The starting design was an 84-residue minibinder that laid helices 1, 3 and 4 against the helices of SctF, the type III secretion needle subunit of Pseudomonas.

Target: MADIGIPIEFPDDFLGRQADAFEKGAEKLKEALDEALEKLKDDASDPALLAAYQTAFSSYTVFRNAQTNTIKGFKDIDMAIIQAAR

Starting design: SEEALREVIRESKALMRSLEAVARHLNGESRRRLSRLRRKVLRDIKKEEDPRDIRKIMKRFVRRFSRVILSDDNIEELAIRIIQ

Modelled complex:
Amino acid sequence: MADIGIPIEFPDDFLGRQADAFEKGAEKLKEALDEALEKLKDDASDPALLAAYQTAFSSYTVFRNAQTNTIKGFKDIDMAIIQAAR
Amino acid sequence: SEEALREVIRESKALMRSLEAVARHLNGESRRRLSRLRRKVLRDIKKEEDPRDIRKIMKRFVRRFSRVILSDDNIEELAIRIIQ
């Protein structure tokens, strides 16, 4: 078994499993966001309903950004390893 | 090469830095857990000479980071604040 270049072993399942964990863990936040939106549709001028929606949107967005940053950041590490192999 | 190893370390630090914004949405115990985890990872990756070993450390970091921020305590507390 000959490795002409330095092999990069990427367990593709790892990134997929982390993405799935973020989706499952954020499911309650998505449900709360959907509920806040439905309530706001019933009374769009209610400041308390708007604040709840904005809070739900912020929390959900932060967790989705963590998911995206994890995937991108790990791919950046893998790219740096590939460059180191050269 | 040492330059290439330094680049892998730099990207690993950048990943940890990109996830720091989440800490503002965590309770104090979880923030302390992440702080300890981050400090340990920084010490561990500086000792390594093989970028693939750094990758293993960062894989473990990501898994533990996910476990902390997605714990039932953090998610439930956030959901209750939204619904209430």
């Amino acid at each position: 078994m000959a490795d002409i270049g330095i092999p990069i072993e990427f367990p593709d399942d790892f990134l997929g499993r982390q993405a799935d964990a973020f989706e499952k863990g954020a499911e309650k936040l998505k449900e709360a966001l959907d509920e806040a939106l439905e309530k706001l549709k019933d009374d769009a001028s209610d400041p308390a309903l708007l604040a709840a929606y904005q809070t739900a949107f912020s929390s959900y967005t932060v967790f989705r950004n963590a998911q995206t940053n994890t995937i991108k950041g790990f791919k950046d590490i893998d790219m740096a390893i590939i460059q180191a192999a050269r | 090469s040492e330059e290439a190893l330094r680049e892998v370390i730099r990207e690993s630090k950048a990943l940890m830095r990109s996830l720091e914004a989440v800490a503002r949405h965590l309770n104090g115990e979880s923030r302390r857990r992440l702080s300890r985890l981050r400090r340990k990872v920084l010490r561990d990756i500086k000792k390594e000479e093989d970028p693939r070993d750094i990758r293993k450390i960062m894989k473990r970091f990501v898994r533990r980071f996910s476990r902390v921020i997605l714990s039932d305590d953090n998610i439930e507390e956030l959901a209750i604040r939204i619904i209430q």

Binder helix 1 ran along the target from V62 to A84, helix 3 covered target F14, F22 and F74, and helix 4 reached target L29, A32 and A56. Salt bridges joined binder R55 to target D78 and binder E76 to target K28. All structures and outcomes here were computed, so every verdict on binding is a prediction rather than a measurement.

## Design 1: P51V, K59V

P51V with K59V scored level with the parent sequence, meaning the best design so far. Binder V51 leaned on target I81, which proline had only grazed, while V59 kept lysine's contacts with target F14 and F74. Neither change was kept.

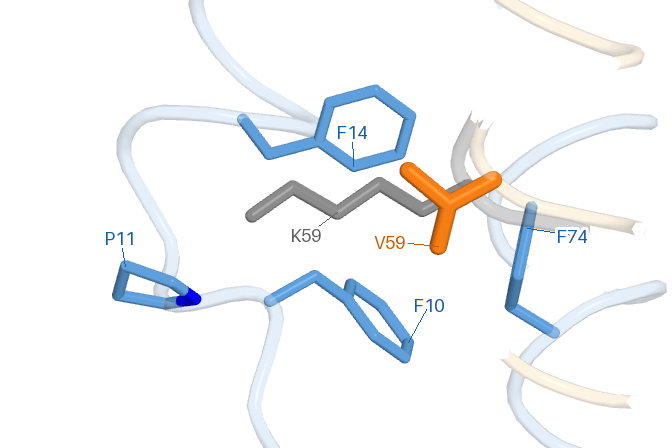
K59V near target F14 and F74, with the old side chain gray, the new one orange and target residues blue. These views use one predicted model apiece and draw its polar contacts as dashes; a bond that most other predictions lack is treated as absent in the text.

## Design 2: R55K, R63E

R55K and R63E made no real difference. Binder K55 preserved the salt bridge to target D78, and E63 formed one with target R17. Exposed charge pairs often gain little over contact with water, which may explain the tie.

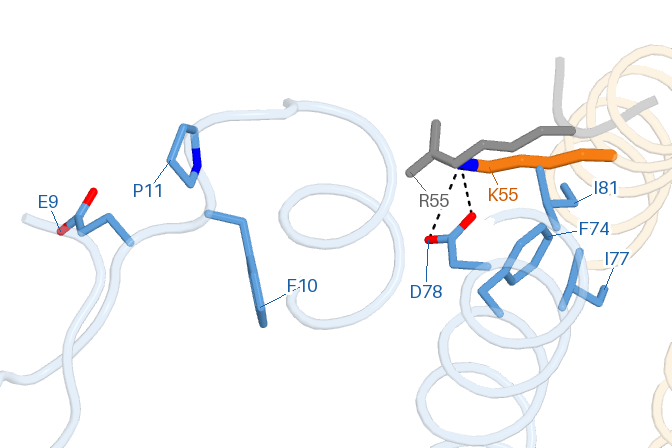
R55K beside target F74, I77, D78 and I81.

## Design 3: A4S, I82M

The design carrying A4S and I82M scored about the same as the parent sequence. Binder S4 still met target A84, and the longer M82 reached beyond target A32 and A56 to L29, L33 and S59. Wider contact alone did not improve predicted binding.

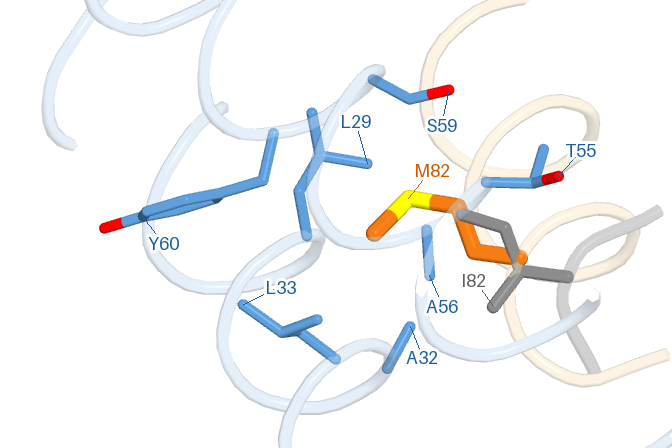
I82M among target L29, A32, L33, A56 and S59.

## Design 4: S12A, V22N

S12A and V22N scored below the parent sequence. Binder position 12 only brushed target I77 either way. Binder V22 had rested against target V62 and A66, whereas asparagine left A66 and hydrogen-bonded to target N65. That bond may not have repaid the cost of a polar group in a nonpolar patch.

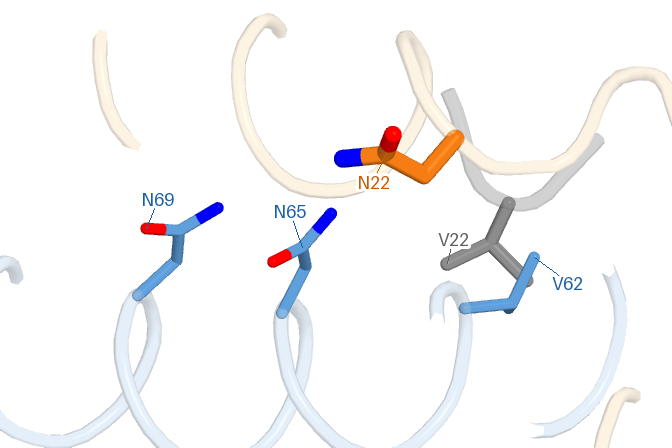
V22N near target V62, N65 and N69, with the old binder overlaid on the new pose.

## Design 5: S18A, L70K

With S18A and L70K, the score held steady. Binder A18 stayed against target N69 without the earlier backbone hydrogen bond. Binder K70 kept target A21 but lost F22, G25 and F63. Helix 1 picked up both aromatic rings, perhaps compensating.

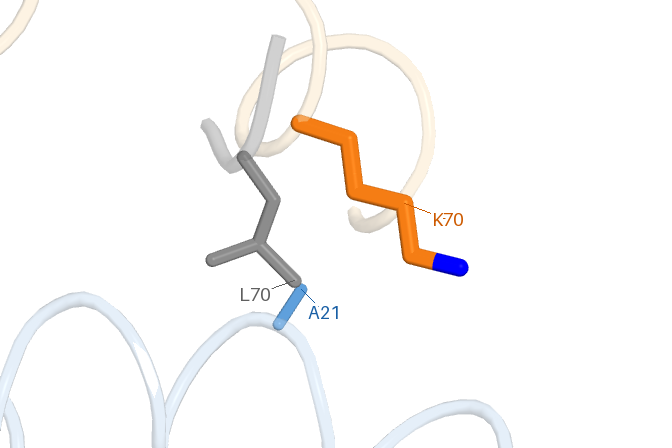
L70K beside target A21, with the old binder overlaid on the new pose.

## Design 6: L15I, V62S

L15I and V62S scored far above the parent sequence. Binder L15 had touched target G73, and isoleucine added T70 and F74. On helix 3, V62 had lain against target F14, Q18 and T70; serine kept F14, met F74 and hydrogen-bonded to Q18.

A branched residue over the target's glycine and a smaller, polar neighbor may have let the helices nest better, though neither change was tested alone. Both were carried forward.

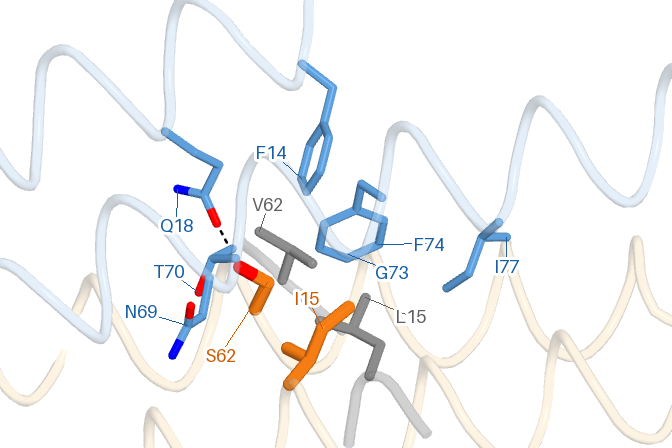
L15I and V62S with target F14, Q18, T70, G73 and F74.

## Design 7: I15Y, S62N

I15Y and S62N scored far below the new parent sequence. Binder Y15 kept isoleucine's partners and added target I77, while N62 hydrogen-bonded to target T70 as well as Q18. These contacts do not explain the drop, although larger side chains may have crowded the site.

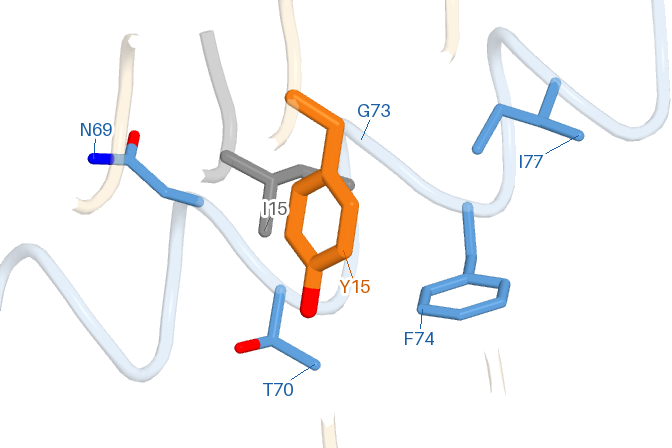
I15Y against target T70, G73, F74 and I77.

## Design 8: S18A, K59E

Pairing S18A with K59E left the score essentially unchanged. Binder A18 gave up a hydrogen bond to target N69, and E59 kept target F14 but lost F74. Neither lost interaction appeared essential.

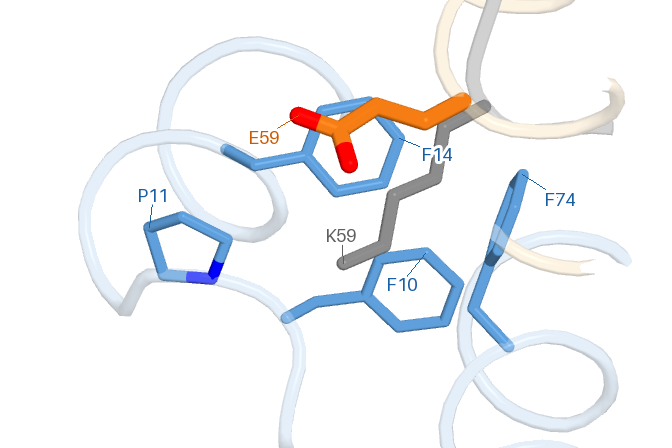
K59E near target F14 and F74.

## Design 9: H25L, L78I

H25L and L78I scored on a par with the parent sequence. Binder H25 had touched target S58 and hydrogen-bonded to S59; leucine instead lay against S59 and V62, apparently an even trade. Binder position 78 held target L29 with either side chain.

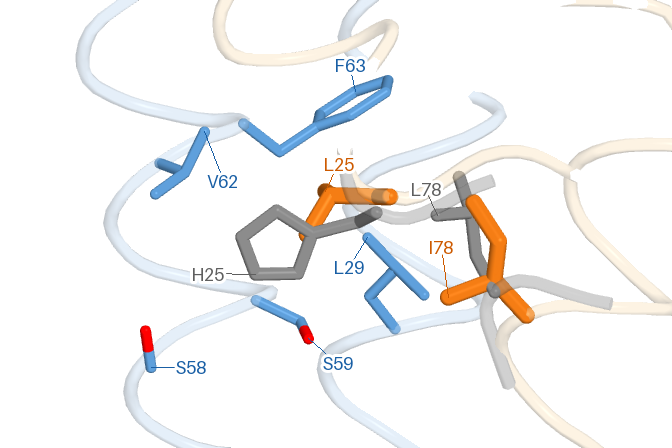
H25L and L78I with target L29, S58, S59 and V62.

## Design 10: E11L, H25L

Combining E11L with H25L scored above the parent sequence. Binder E11 had placed a negative charge near target D76, and leucine kept the contacts with D76 and I77 without that repulsion. Binder L25 again met target S59 and V62.

Because H25L had brought no gain alongside L78I, relief of the charge clash is the likelier cause. Both changes joined the parent sequence.

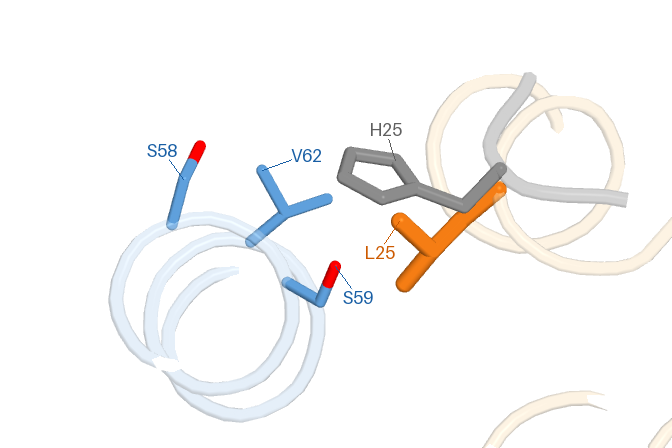
H25L beside target S58, S59 and V62.

## Design 11: K59E, E76L

K59E with E76L fell below the updated parent sequence. Binder E59 lost target F74, and L76 gave up the salt bridge to target K28 without finding a lasting partner. Since K59E had been tolerated earlier, E76L seemed the more probable cause.

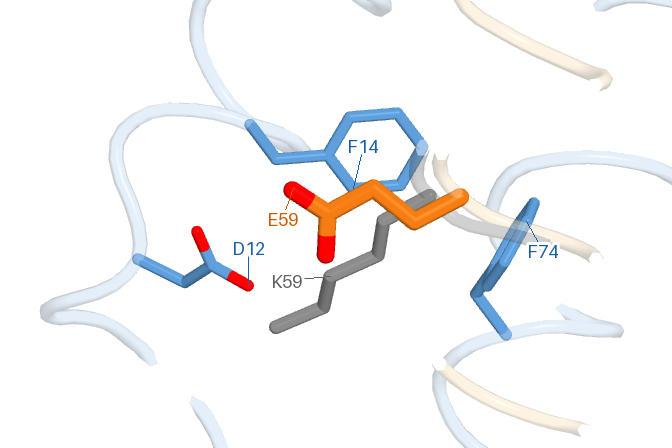
K59E near target D12, F14 and F74.

## Design 12: K59E, I75F

K59E and I75F together scored below the parent sequence. Binder E59 sat near the like-charged target D12. Binder F75 kept target G25 and K28 but lost F63, and binder L70 slipped off target F22 and F63. The bulky ring may have unsettled this patch.

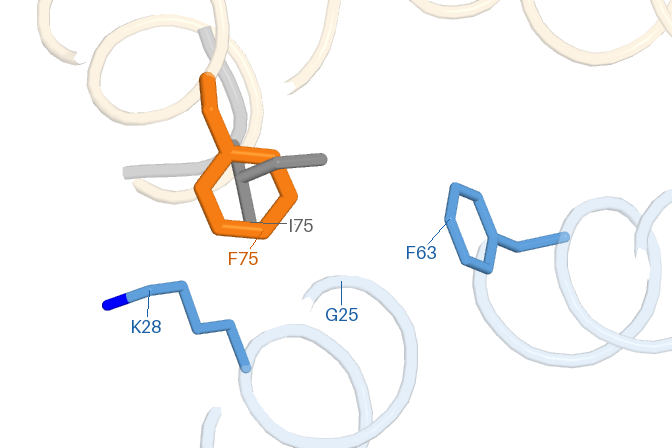
I75F beside target G25, K28 and F63.

## Design 13: S62T, I82E

S62T plus I82E roughly matched the parent sequence. Binder T62 still touched target F14, Q18 and F74, without the hydrogen bond, while E82 withdrew from target A32 and A56. The salt bridge to target K28 also went. New helix 1 contacts may have offset these losses.

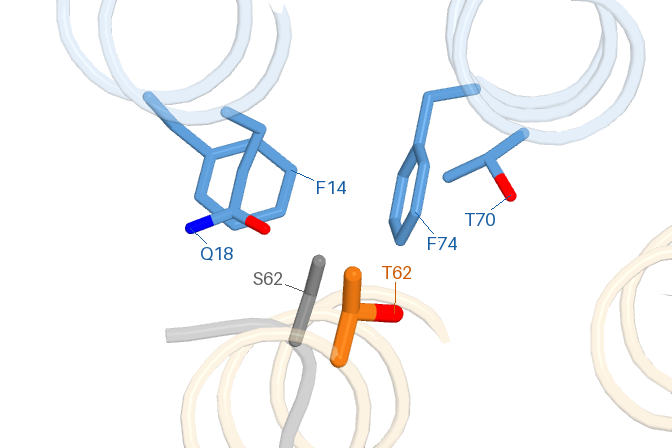
S62T among target F14, Q18, T70 and F74.

## Design 14: S1Q, I82A

With S1Q and I82A, the design scored below the parent sequence. Binder position 1 lost only a glancing touch on target A84. Binder A82 no longer reached target A32 or A56, and neighboring L78 lost target L29. Helix 4 may have loosened, but design 13 had tolerated a similar loss at position 82, so the contacts are an incomplete explanation.

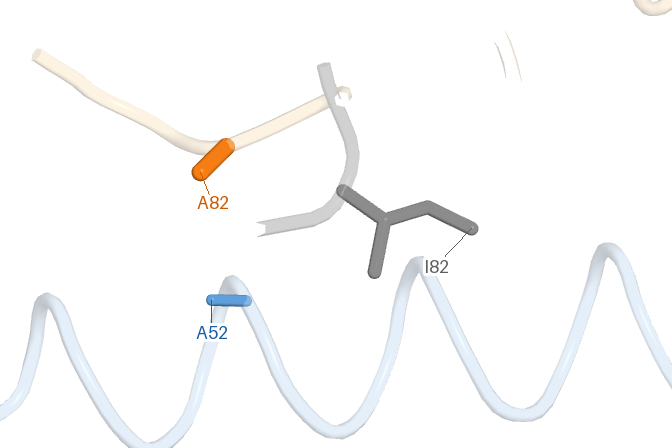
I82A near target A52, with the old binder overlaid on the new pose.

## Design 15: I75F, I82E

I75F with I82E came in below the parent sequence. Binder F75 added target L29, but E82 had no stable partner, and binder L70 again lost target F22 and F63. That loss occurred in both designs containing I75F, suggesting that the ring disturbed its neighbors.

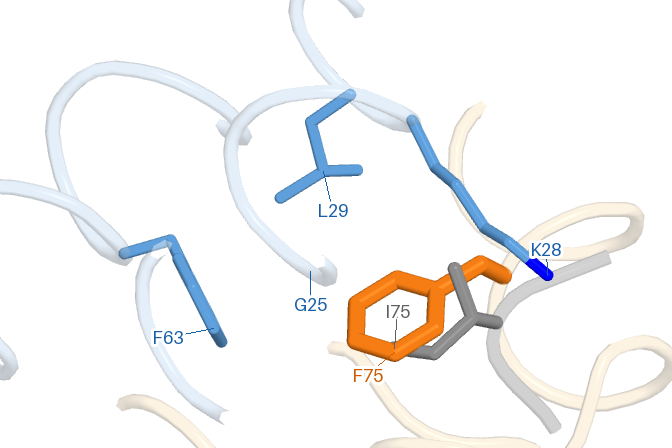
I75F among target G25, K28, L29 and F63.

## Design 16: S18A, K59E

On the current parent sequence, S18A and K59E once more scored about even. Binder A18 kept target A66. Binder E59 left target F74 and approached D12, while binder R55 picked up target F14 and F74, possibly covering the loss.

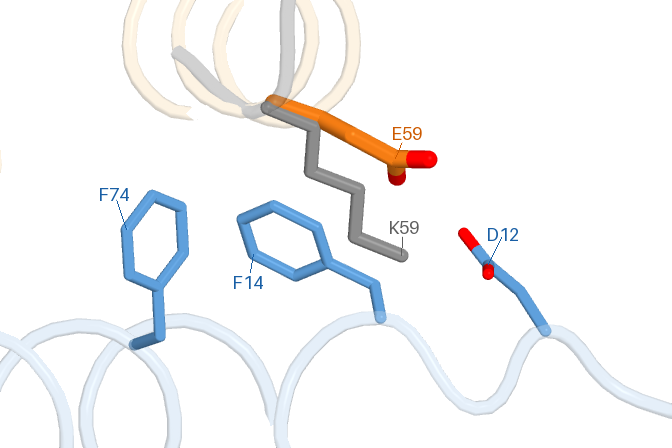
K59E with target D12, F14 and F74.

## What the predictions favor

Design 10 was the best overall. Carrying E11L, L15I, H25L and V62S, it scored far above the start and had a confidently predicted interface.

Final design: SEEALREVIRLSKAIMRSLEAVARLLNGESRRRLSRLRRKVLRDIKKEEDPRDIRKIMKRFSRRFSRVILSDDNIEELAIRIIQ

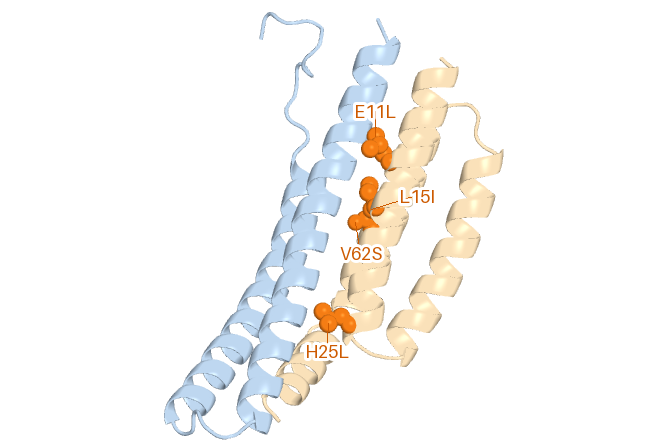
The final complex, with the target pale blue, the binder pale orange and the changed side chains as orange spheres.

The predictions favor a close fit around target G73 and F74, with isoleucine at binder position 15 and a small hydroxyl side chain, serine or threonine, at 62 near target Q18. They also favor an uncharged leucine at binder 11 beside target D76, and valine at 22. Aliphatic residues at binder 70, 75 and 82 cover target F22, F63, A32 and A56, while binder R55 and E76 pair with target D78 and K28. Binder positions 18, 25 and 59 appear more permissive.

They disfavor tyrosine at binder 15 combined with asparagine at 62 and, more tentatively because changes came in pairs, an acid at 11, asparagine at 22, phenylalanine at 75, leucine at 76 and alanine at 82. On this target, suitable size and charge appear to matter more for predicted binding than simply adding contacts.